# Design review: a nanobody against ribosome-binding factor A

The target is ribosome-binding factor A from an unclassified Candidatus Omnitrophota bacterium.

Target sequence: MSQRSEQVAEELRKIISVILLEDINDPRKGFITITRIALTSDLRFARIFYSVLGDDATKENTRAVLEENAGYIRKLAAEQINMKYAIELKFELDKSIEHSFHIDEVLKKLKKNETVDES

Starting nanobody: QVQLQESGGGLVQAGGSLRLSCAASRSNLRILQVNWYRQPPGMQRELVATINSKGDTGYADSVKGRFTISRDRARNTVYLQMNSLKPEDTGVYYCNALAYDRDEGRYNFYWGQGTQVTVSS

This is the structural model for those sequences.
């Protein structure tokens, strides 16, 4: 969105990534990668997109850990981002990677049906 | 000047092995986590393997049992040993690190430029 909000979102991604590695010690948390952050232009709300290595049970455990620790993560992030208020955080599984692979497969099938050969 | 450097890519026949390396160009970084991503031709980049500072490792289902990520702290290098390679493993492999930069006093993400892996049938 804005230059300011993009800069804050990138700093927030670094901060949350470190918090998840260093400050969340729940063995169920799994291998979380923060893939992107969508921050509102007023800098008050952030959608935190993440991916997780593993099966559906692992993804559910990770989701639960993030929900159980959401307030704690928000507090630690607020202390590090140095703003007058804590940004509201919502963790969301990043489905774009999975959807991208699926869409590519569908597109390849459509090309196969419409053209005999692709170089 | 602070960059990650991948090496060890190349052309290999199916069933073969390669070992990729990821090293920082300077020792000013304290590495917290290293990830290996790959980008198959015409597809999005996908996470393949990860290792954190405690030595915990994780793998994508498609590579479990065939790939091993490891860290040599003495050489400040992370390796991806890739065994039983398949044509589906073809792609550009990137290393990515979350690290503390001692000179800047802050955390950053770093990327390498990528190394090509081609597995022929």
């Amino acid at each position: 969105m804005s230059q300011r909000s993009e800069q804050v979102a990138e700093e927030l991604r670094k901060i949350i990534s470190v918090i998840l590695l260093e400050d969340i010690n729940d063995p169920r948390k799994g291998f979380i990668t923060i893939t992107r952050i969508a921050l509102t232009s007023d800098l008050r709300f952030a959608r935190i997109f993440y991916s997780v290595l593993g099966d559906d049970a692992t993804k559910e455990n990770t989701r639960a850990v993030l929900e159980e620790n959401a307030g704690y993560i928000r507090k630690l992030a607020a202390e590090q981002i140095n703003m007058k208020y804590a940004i509201e955080l919502k963790f969301e599984l990043d489905k774009s990677i999975e959807h991208s692979f699926h869409i590519d497969e569908v597109l390849k099938k459509l090309k196969k049906n419409e053209t005999v050969d692709e170089s | 000047q602070v960059q990650l450097q991948e090496s060890g890519g190349g052309l290999v026949q199916a069933g073969g092995s390669l070992r990729l390396s990821c090293a920082a160009s300077r020792s000013n970084l304290r590495i917290l986590q290293v990830n290996w991503y790959r980008q198959p031709p015409g597809m999005q980049r996908e996470l393949v393997a990860t290792i954190n500072s405690k030595g915990d490792t994780g793998y994508a289902d498609s590579v479990k049992g065939r790939f091993t990520i490891s860290r040599d702290r003495a050489r400040n290098t992370v390796y991806l040993q890739m065994n039983s390679l398949k044509p589906e493993d073809t792609g550009v492999y990137y290393c990515n690190a979350l690290a503390y930069d001692r000179d800047e006093g802050r955390y950053n993400f770093y990327w390498g430029q990528g190394t090509q892996v081609t597995v022929s049938s």

The site centers on a target helix carrying Arg13, Lys14, Ser17, Val18, Leu21 and Glu22, which the nanobody meets mainly through CDR1 and CDR3. CDR2 lies against the target's Phe31, and the framework reaches its Leu53. Numbering is sequential along each chain, not an antibody scheme.

All structures and binding effects here are computed, not measured. Each candidate is built on and compared with the reference, the best design so far.

## 1. Y59P, Y107Q and F109Q

Our screen predicts that Y59P, Y107Q and F109Q together weaken binding greatly, leaving no reliable pose. In the reference, CDR3's Tyr107 rests on target Val18, and Phe109 covers Arg13, Lys14 and Ser17. Glutamines plausibly replace these broad rings poorly, though proline could also distort CDR2.

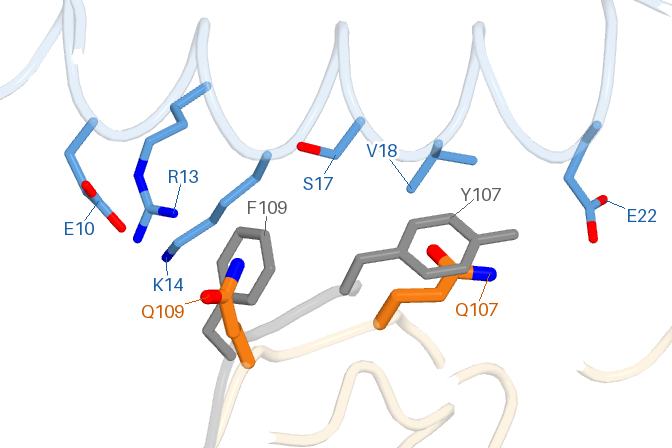
F109Q and Y107Q overlaid on the reference pose near target Arg13, Lys14 and Val18, with old side chains gray, new ones orange and target residues blue. Only one of the repeated predictions is pictured each time, with dashes for its possible hydrogen bonds; the discussion ignores those that don't recur across predictions.

## 2. Q33A and T57I

Versus the reference, Q33A with T57I is predicted to bind better, and both edits are kept. Ala33 only grazes target Leu21, where glutamine packed, but binder Asn52 now packs there and Lys54 hydrogen-bonds to Leu21's backbone. The smaller residue may let CDR2 approach. Ile57, like threonine, only brushes target Phe31.

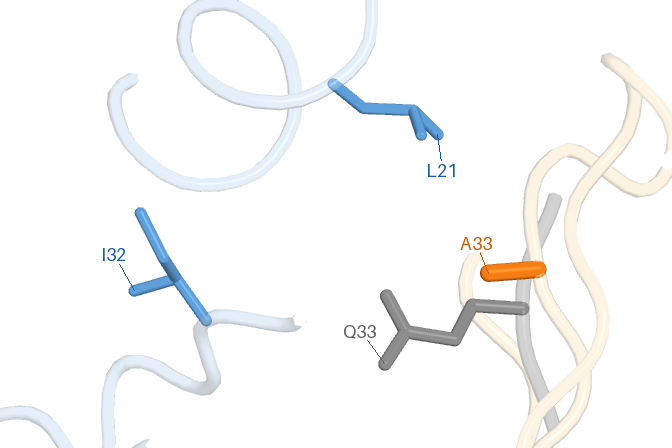
Q33A beside target Leu21 and Ile32.

## 3. A33N, D56A and G105K

Following A33N, D56A and G105K, the modelled complex is more stable, making this the reference. Asn33 restores packing on target Leu21, while Asn52 loses it and Phe109 leaves target Ser17. Ala56 still meets target Phe31, perhaps benefiting from having no carboxylate beside the ring. Position 105 makes no steady contact either way.

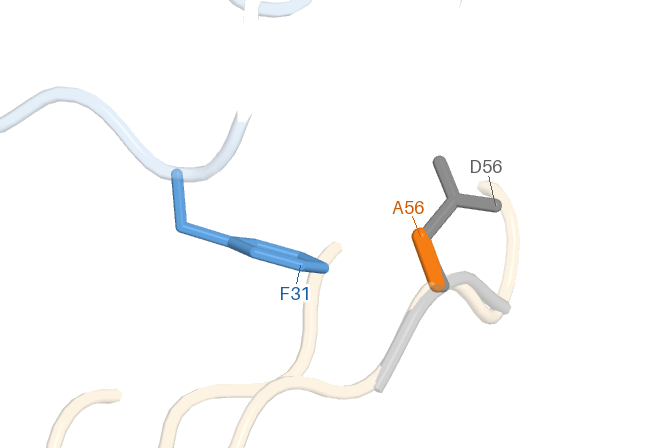
D56A at target Phe31, with the old binder overlaid on the new pose.

## 4. T50D, Y59L and N108E

The T50D, Y59L, N108E variant is expected to bind more weakly than the reference. Glu108 turns a hydrogen bond with target Lys14 into a salt bridge, but sits near the like-charged Glu10. Asp50 puts charge against target Phe31, and Leu59 remains marginal. The pose shifts, and new contacts apparently fail to repay binder Leu32's lost hold on Val18 and Glu22.

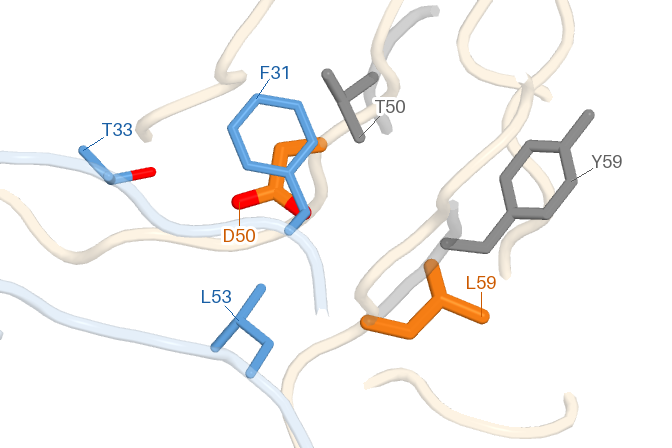
T50D and Y59L near target Phe31, Thr33 and Leu53.

## 5. S53Y, G58A and Y107R

With S53Y, G58A and Y107R, predicted affinity falls sharply and no dependable pose emerges. Arginine may be a poor substitute for the ring on hydrophobic target Val18. The other edits enlarge small CDR2 residues at the contact's edge, so crowding is also possible.

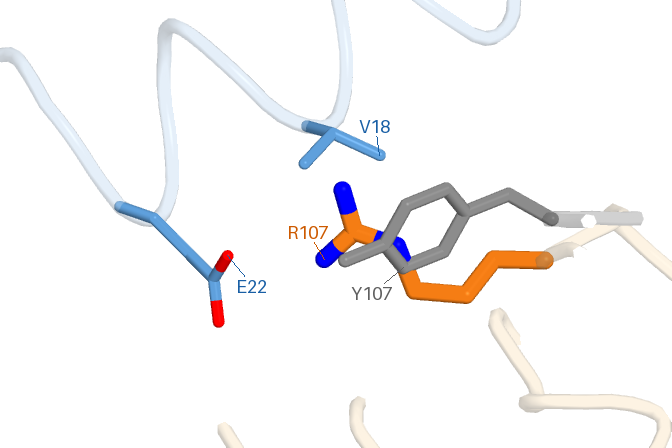
Y107R overlaid on the reference pose by target Val18 and Glu22.

## 6. S53T, L98V and F109R

For the S53T, L98V, F109R variant, predicted binding deteriorates badly, and the pose is uncertain. Valine shortens the side chain that reached target Ser17 and Val18. Arg109 would bring positive charge to target Arg13 and Lys14, where phenylalanine packed without repulsion.

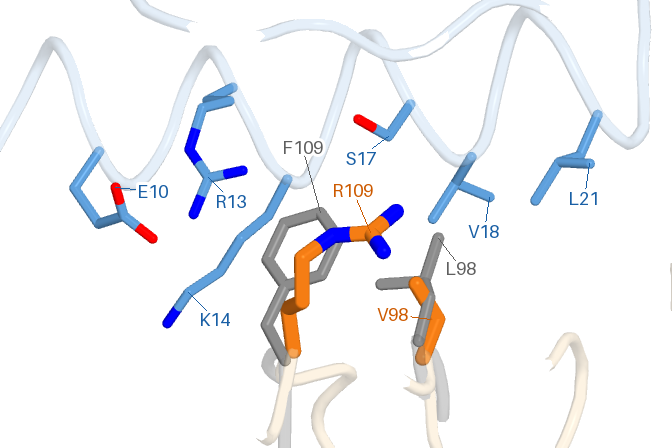
F109R and L98V overlaid on the reference pose near target Arg13, Lys14, Ser17 and Val18.

## 7. L32Y, N52D and R102L

The screen predicts that L32Y, N52D and R102L strengthen binding, and all three carry forward. Tyr32 covers target Val18 and Glu22 as leucine did, and its ring and hydroxyl may better suit this partly polar patch. In a shifted pose, binder Ser53 hydrogen-bonds to Glu22 and Tyr107 gains packing on Lys14. Asp52 only skims Leu21 and Leu102 has no steady contact, but neither can be ruled out as a contributor.

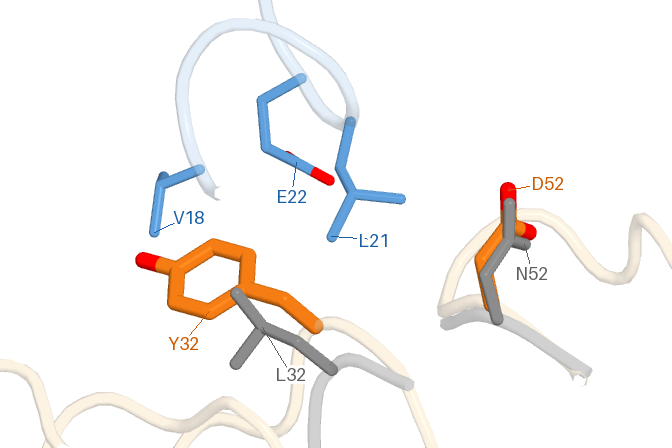
L32Y and N52D near target Val18, Leu21 and Glu22.

## 8. A56R and I57V

Against the new reference, A56R with I57V is predicted to bind about equally well, and is not adopted. The pose moves, and Arg56 keeps the packing on target Phe31 while approaching the like-charged Lys29. Any benefit from the longer chain may be offset by repulsion. Val57 stays peripheral.

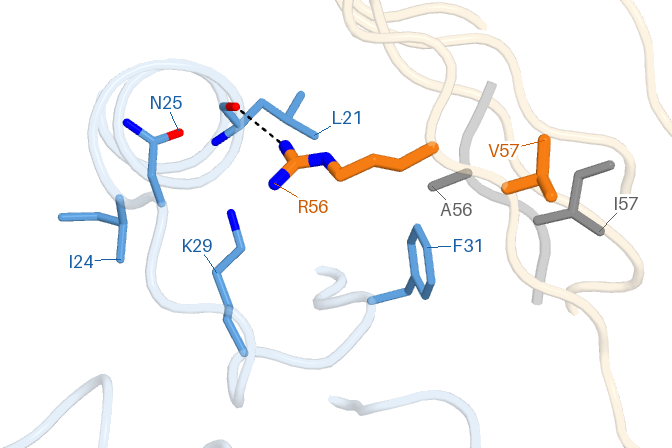
A56R and I57V near target Lys29 and Phe31.

## 9. Y32V, T50H and F109Y

After Y32V, T50H and F109Y, the complex is predicted to be far less stable and has no trustworthy pose. Valine offers less reach toward target Val18 and Glu22, and histidine adds bulk against Phe31. Tyr109 adds only a hydroxyl, but its effect cannot be separated from theirs.

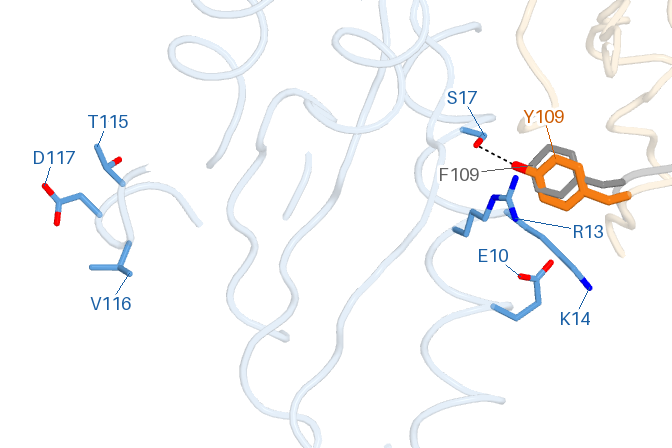
F109Y near target Glu10, Arg13, Lys14 and Ser17.

## 10. Y32Q, N108S and Y110L

The Y32Q, N108S, Y110L variant is expected to bind much more weakly, with no settled pose. Glutamine gives up the ring over target Val18, and serine may be too short for Asn108's hydrogen bond to target Lys14. Binder Tyr110 had no steady target contact.

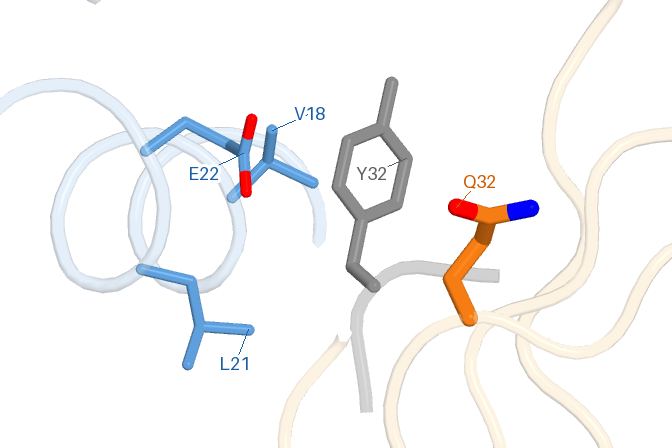
Y32Q overlaid on the reference pose by target Val18, Leu21 and Glu22.

## 11. N35Y and I57Y

Given N35Y and I57Y, computed affinity drops steeply, and the binder cannot be placed reliably. Asn35 had no steady target contact and Ile57 only brushed target Phe31, so lost contacts do not explain this. Two large rings may simply not fit.

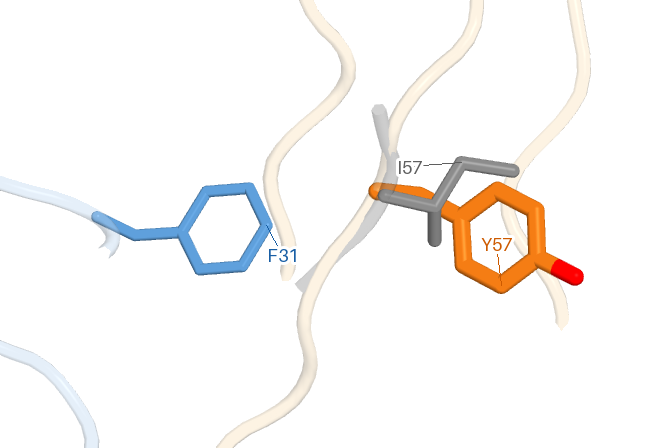
I57Y overlaid on the reference pose beside target Phe31.

## 12. Y32L, N33A and I57T

For Y32L, N33A and I57T, which each restore an earlier residue, predicted binding worsens. All three keep their target partners, but the pose shifts. Binder Arg30 loses its salt bridge to Glu22 and Tyr107 leaves Lys14, which a new Arg106 bridge to target Glu11 apparently cannot offset. The replaced residues may help position their neighbors.

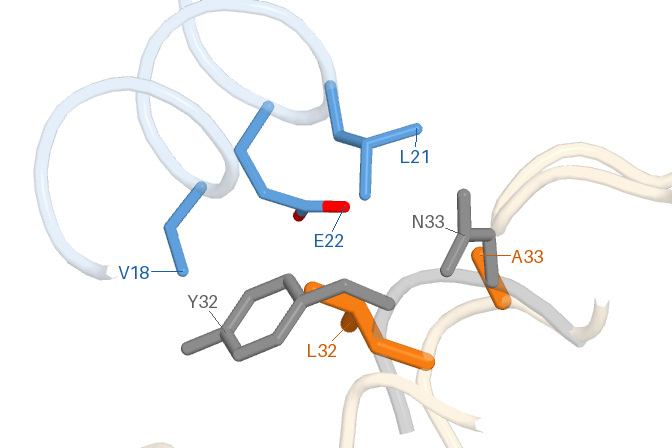
Y32L and N33A near target Val18, Leu21 and Glu22, with the old binder overlaid on the new pose.

## 13. S53D, N96I and L98D

In the screen, S53D, N96I and L98D are predicted to weaken binding severely, yielding no credible pose. Asp53 would face target Glu22 with a like charge in place of a hydrogen bond. Asp98 would put a carboxylate where leucine packed on target Ser17 and Val18. Asn96 had no steady contact to lose.

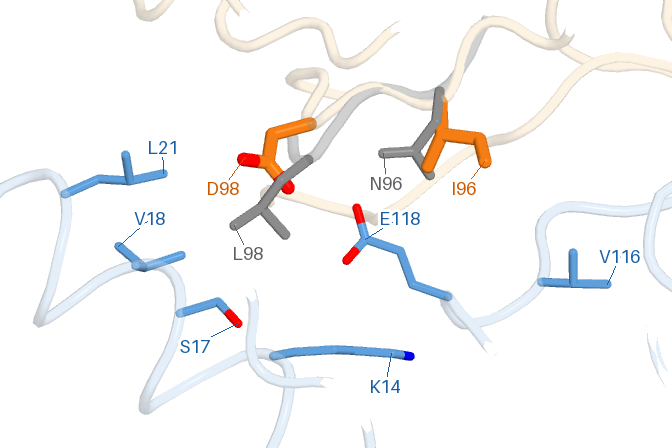
L98D and N96I overlaid on the reference pose near target Lys14, Ser17 and Val18.

## 14. Y32R, S53P and I57L

Relative to the reference, Y32R with S53P and I57L is predicted to bind far worse. Arg32 forms a salt bridge with target Glu22 but no longer packs on Val18, and binder Arg30 loses its own bridge. Pro53 trades the Glu22 hydrogen bond for packing on Leu21, while Leu57 remains marginal. With Tyr107 also leaving Lys14 in the shifted pose, the new bridge seems a poor exchange.

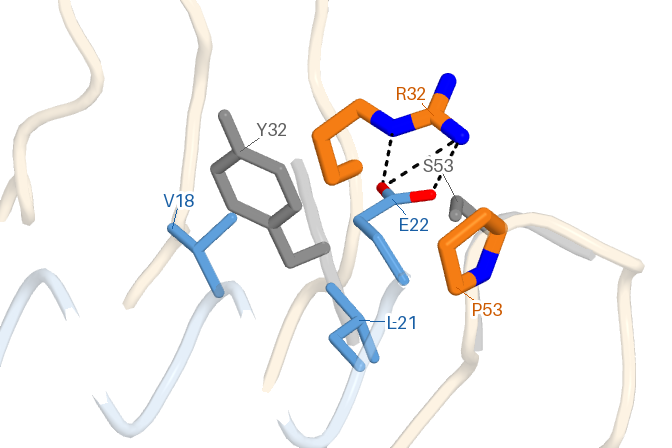
Y32R and S53P near target Val18, Leu21 and Glu22.

## 15. Y32N, K54R and Y107F

Following Y32N, K54R and Y107F, modelled stability falls heavily and the pose is unresolved. Asparagine probably covers target Val18 poorly. The other edits look conservative, but alter the donor to target Asn25 and remove a hydroxyl from the ring on Lys14 and Val18.

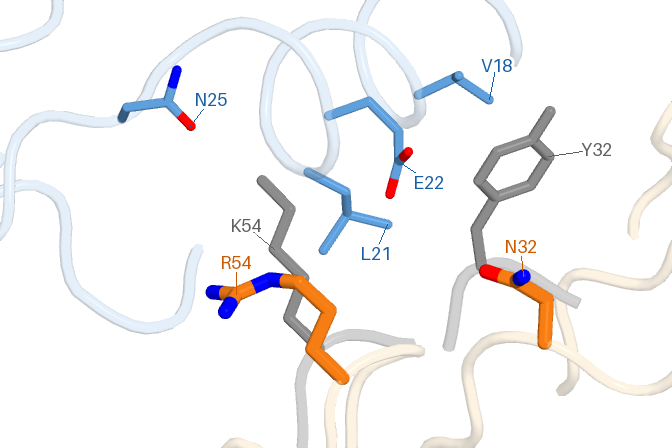
K54R and Y32N overlaid on the reference pose near target Val18, Glu22 and Asn25.

## 16. Y32N, Y59E and N108E

The Y32N, Y59E, N108E variant is expected to bind far more weakly, again without a reliable pose. Besides removing the ring at 32, it places acids near hydrophobic target Leu53 and, judging from candidate 4, target Glu10. Any of these could contribute.

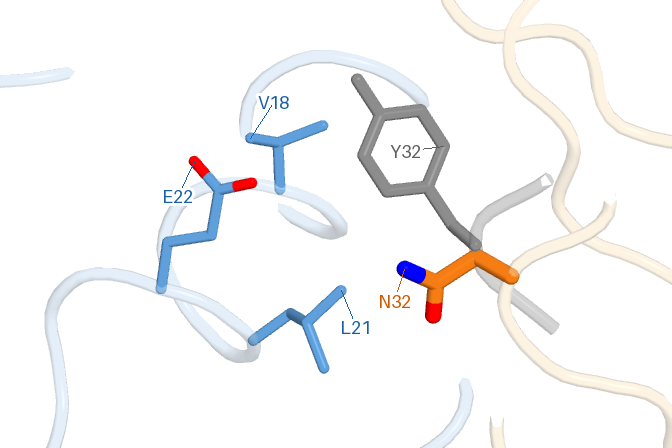
Y32N near target Val18, Leu21 and Glu22.

## 17. A56L and G58S

With A56L and G58S, predicted affinity decreases greatly. Leu56 loses alanine's contact with target Phe31, while Ser58 only grazes Phe31 and Leu53. The binder shifts, bringing framework Leu47 onto Phe31 and breaking Arg30's bridge to target Glu22. Arginine was tolerated at 56, so size alone is an unlikely cause; leucine's branching or the loss of glycine may matter.

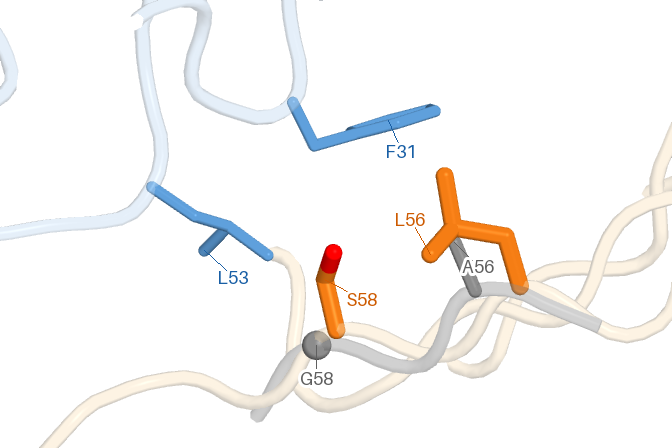
G58S and A56L near target Phe31 and Leu53.

## 18. N33F, K54R and N108Q

For the N33F, K54R, N108Q variant, predicted binding declines drastically, with no clear pose. Phenylalanine may crowd target Leu21, where alanine and asparagine both fit. The other edits lengthen side chains that hydrogen-bond to target Asn25 and Lys14, possibly spoiling their geometry.

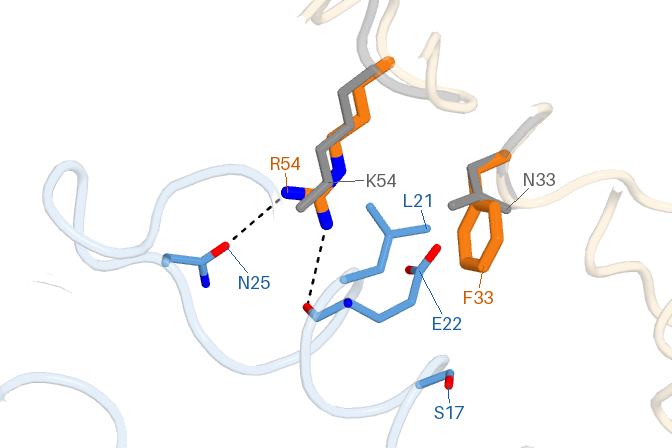
K54R and N33F near target Leu21, Glu22 and Asn25.

## 19. R30I, Y59W and Y110S

The screen predicts that R30I, Y59W and Y110S weaken binding greatly, and finds no convincing pose. Isoleucine cannot keep Arg30's salt bridge to target Glu22, the clearest loss. Tryptophan adds bulk near target Leu53, and any effect of Ser110 is probably indirect.

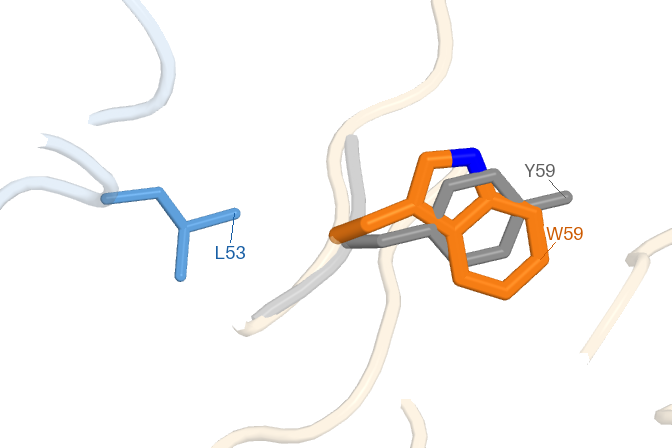
Y59W overlaid on the reference pose beside target Leu53.

## The resulting design

Candidate 7 is the best overall, with a confidently modelled interface and far better predicted binding than the start. It carries L32Y, Q33N, N52D, D56A, T57I, R102L and G105K.

Final sequence: QVQLQESGGGLVQAGGSLRLSCAASRSNLRIYNVNWYRQPPGMQRELVATIDSKGAIGYADSVKGRFTISRDRARNTVYLQMNSLKPEDTGVYYCNALAYDLDEKRYNFYWGQGTQVTVSS

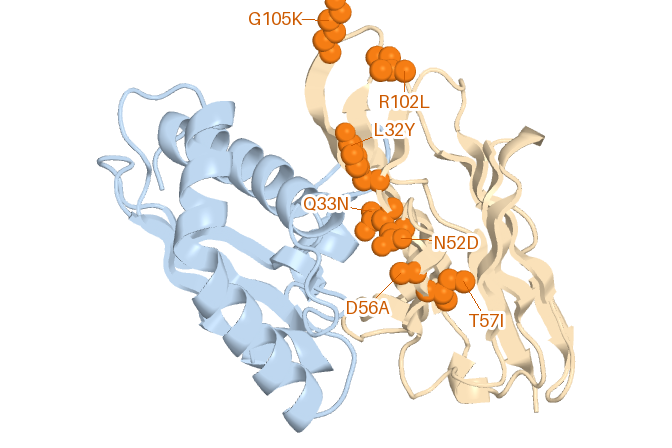
The final complex, with the target pale blue, the binder pale orange and side chains changed from the start as orange spheres.

## What this target wants

Because edits always came in groups, these preferences are inferences. The predictions favor broad, uncharged side chains along the target helix: binder Tyr32 over Val18 and Glu22, Leu98 on Ser17 and Val18, Tyr107 on Lys14 and Val18, and Phe109 on Arg13 and Lys14. A compact residue such as Asn33 suits target Leu21.

Around that core, they favor keeping binder Arg30 and Ser53 paired with Glu22, Lys54 with Asn25, and Asn108 with Lys14. Target Phe31 is well served by binder Thr50 and Ala56, though arginine at 56 appears tolerable.

They disfavor charged or smaller replacements in the core, like charges near target Glu10, Arg13, Lys14 or Glu22, and large rings at binder positions 33, 35, 53 and 57. Both variants with a new salt bridge from an edited residue are predicted to bind worse, so such a bridge should be weighed against the packing lost with it.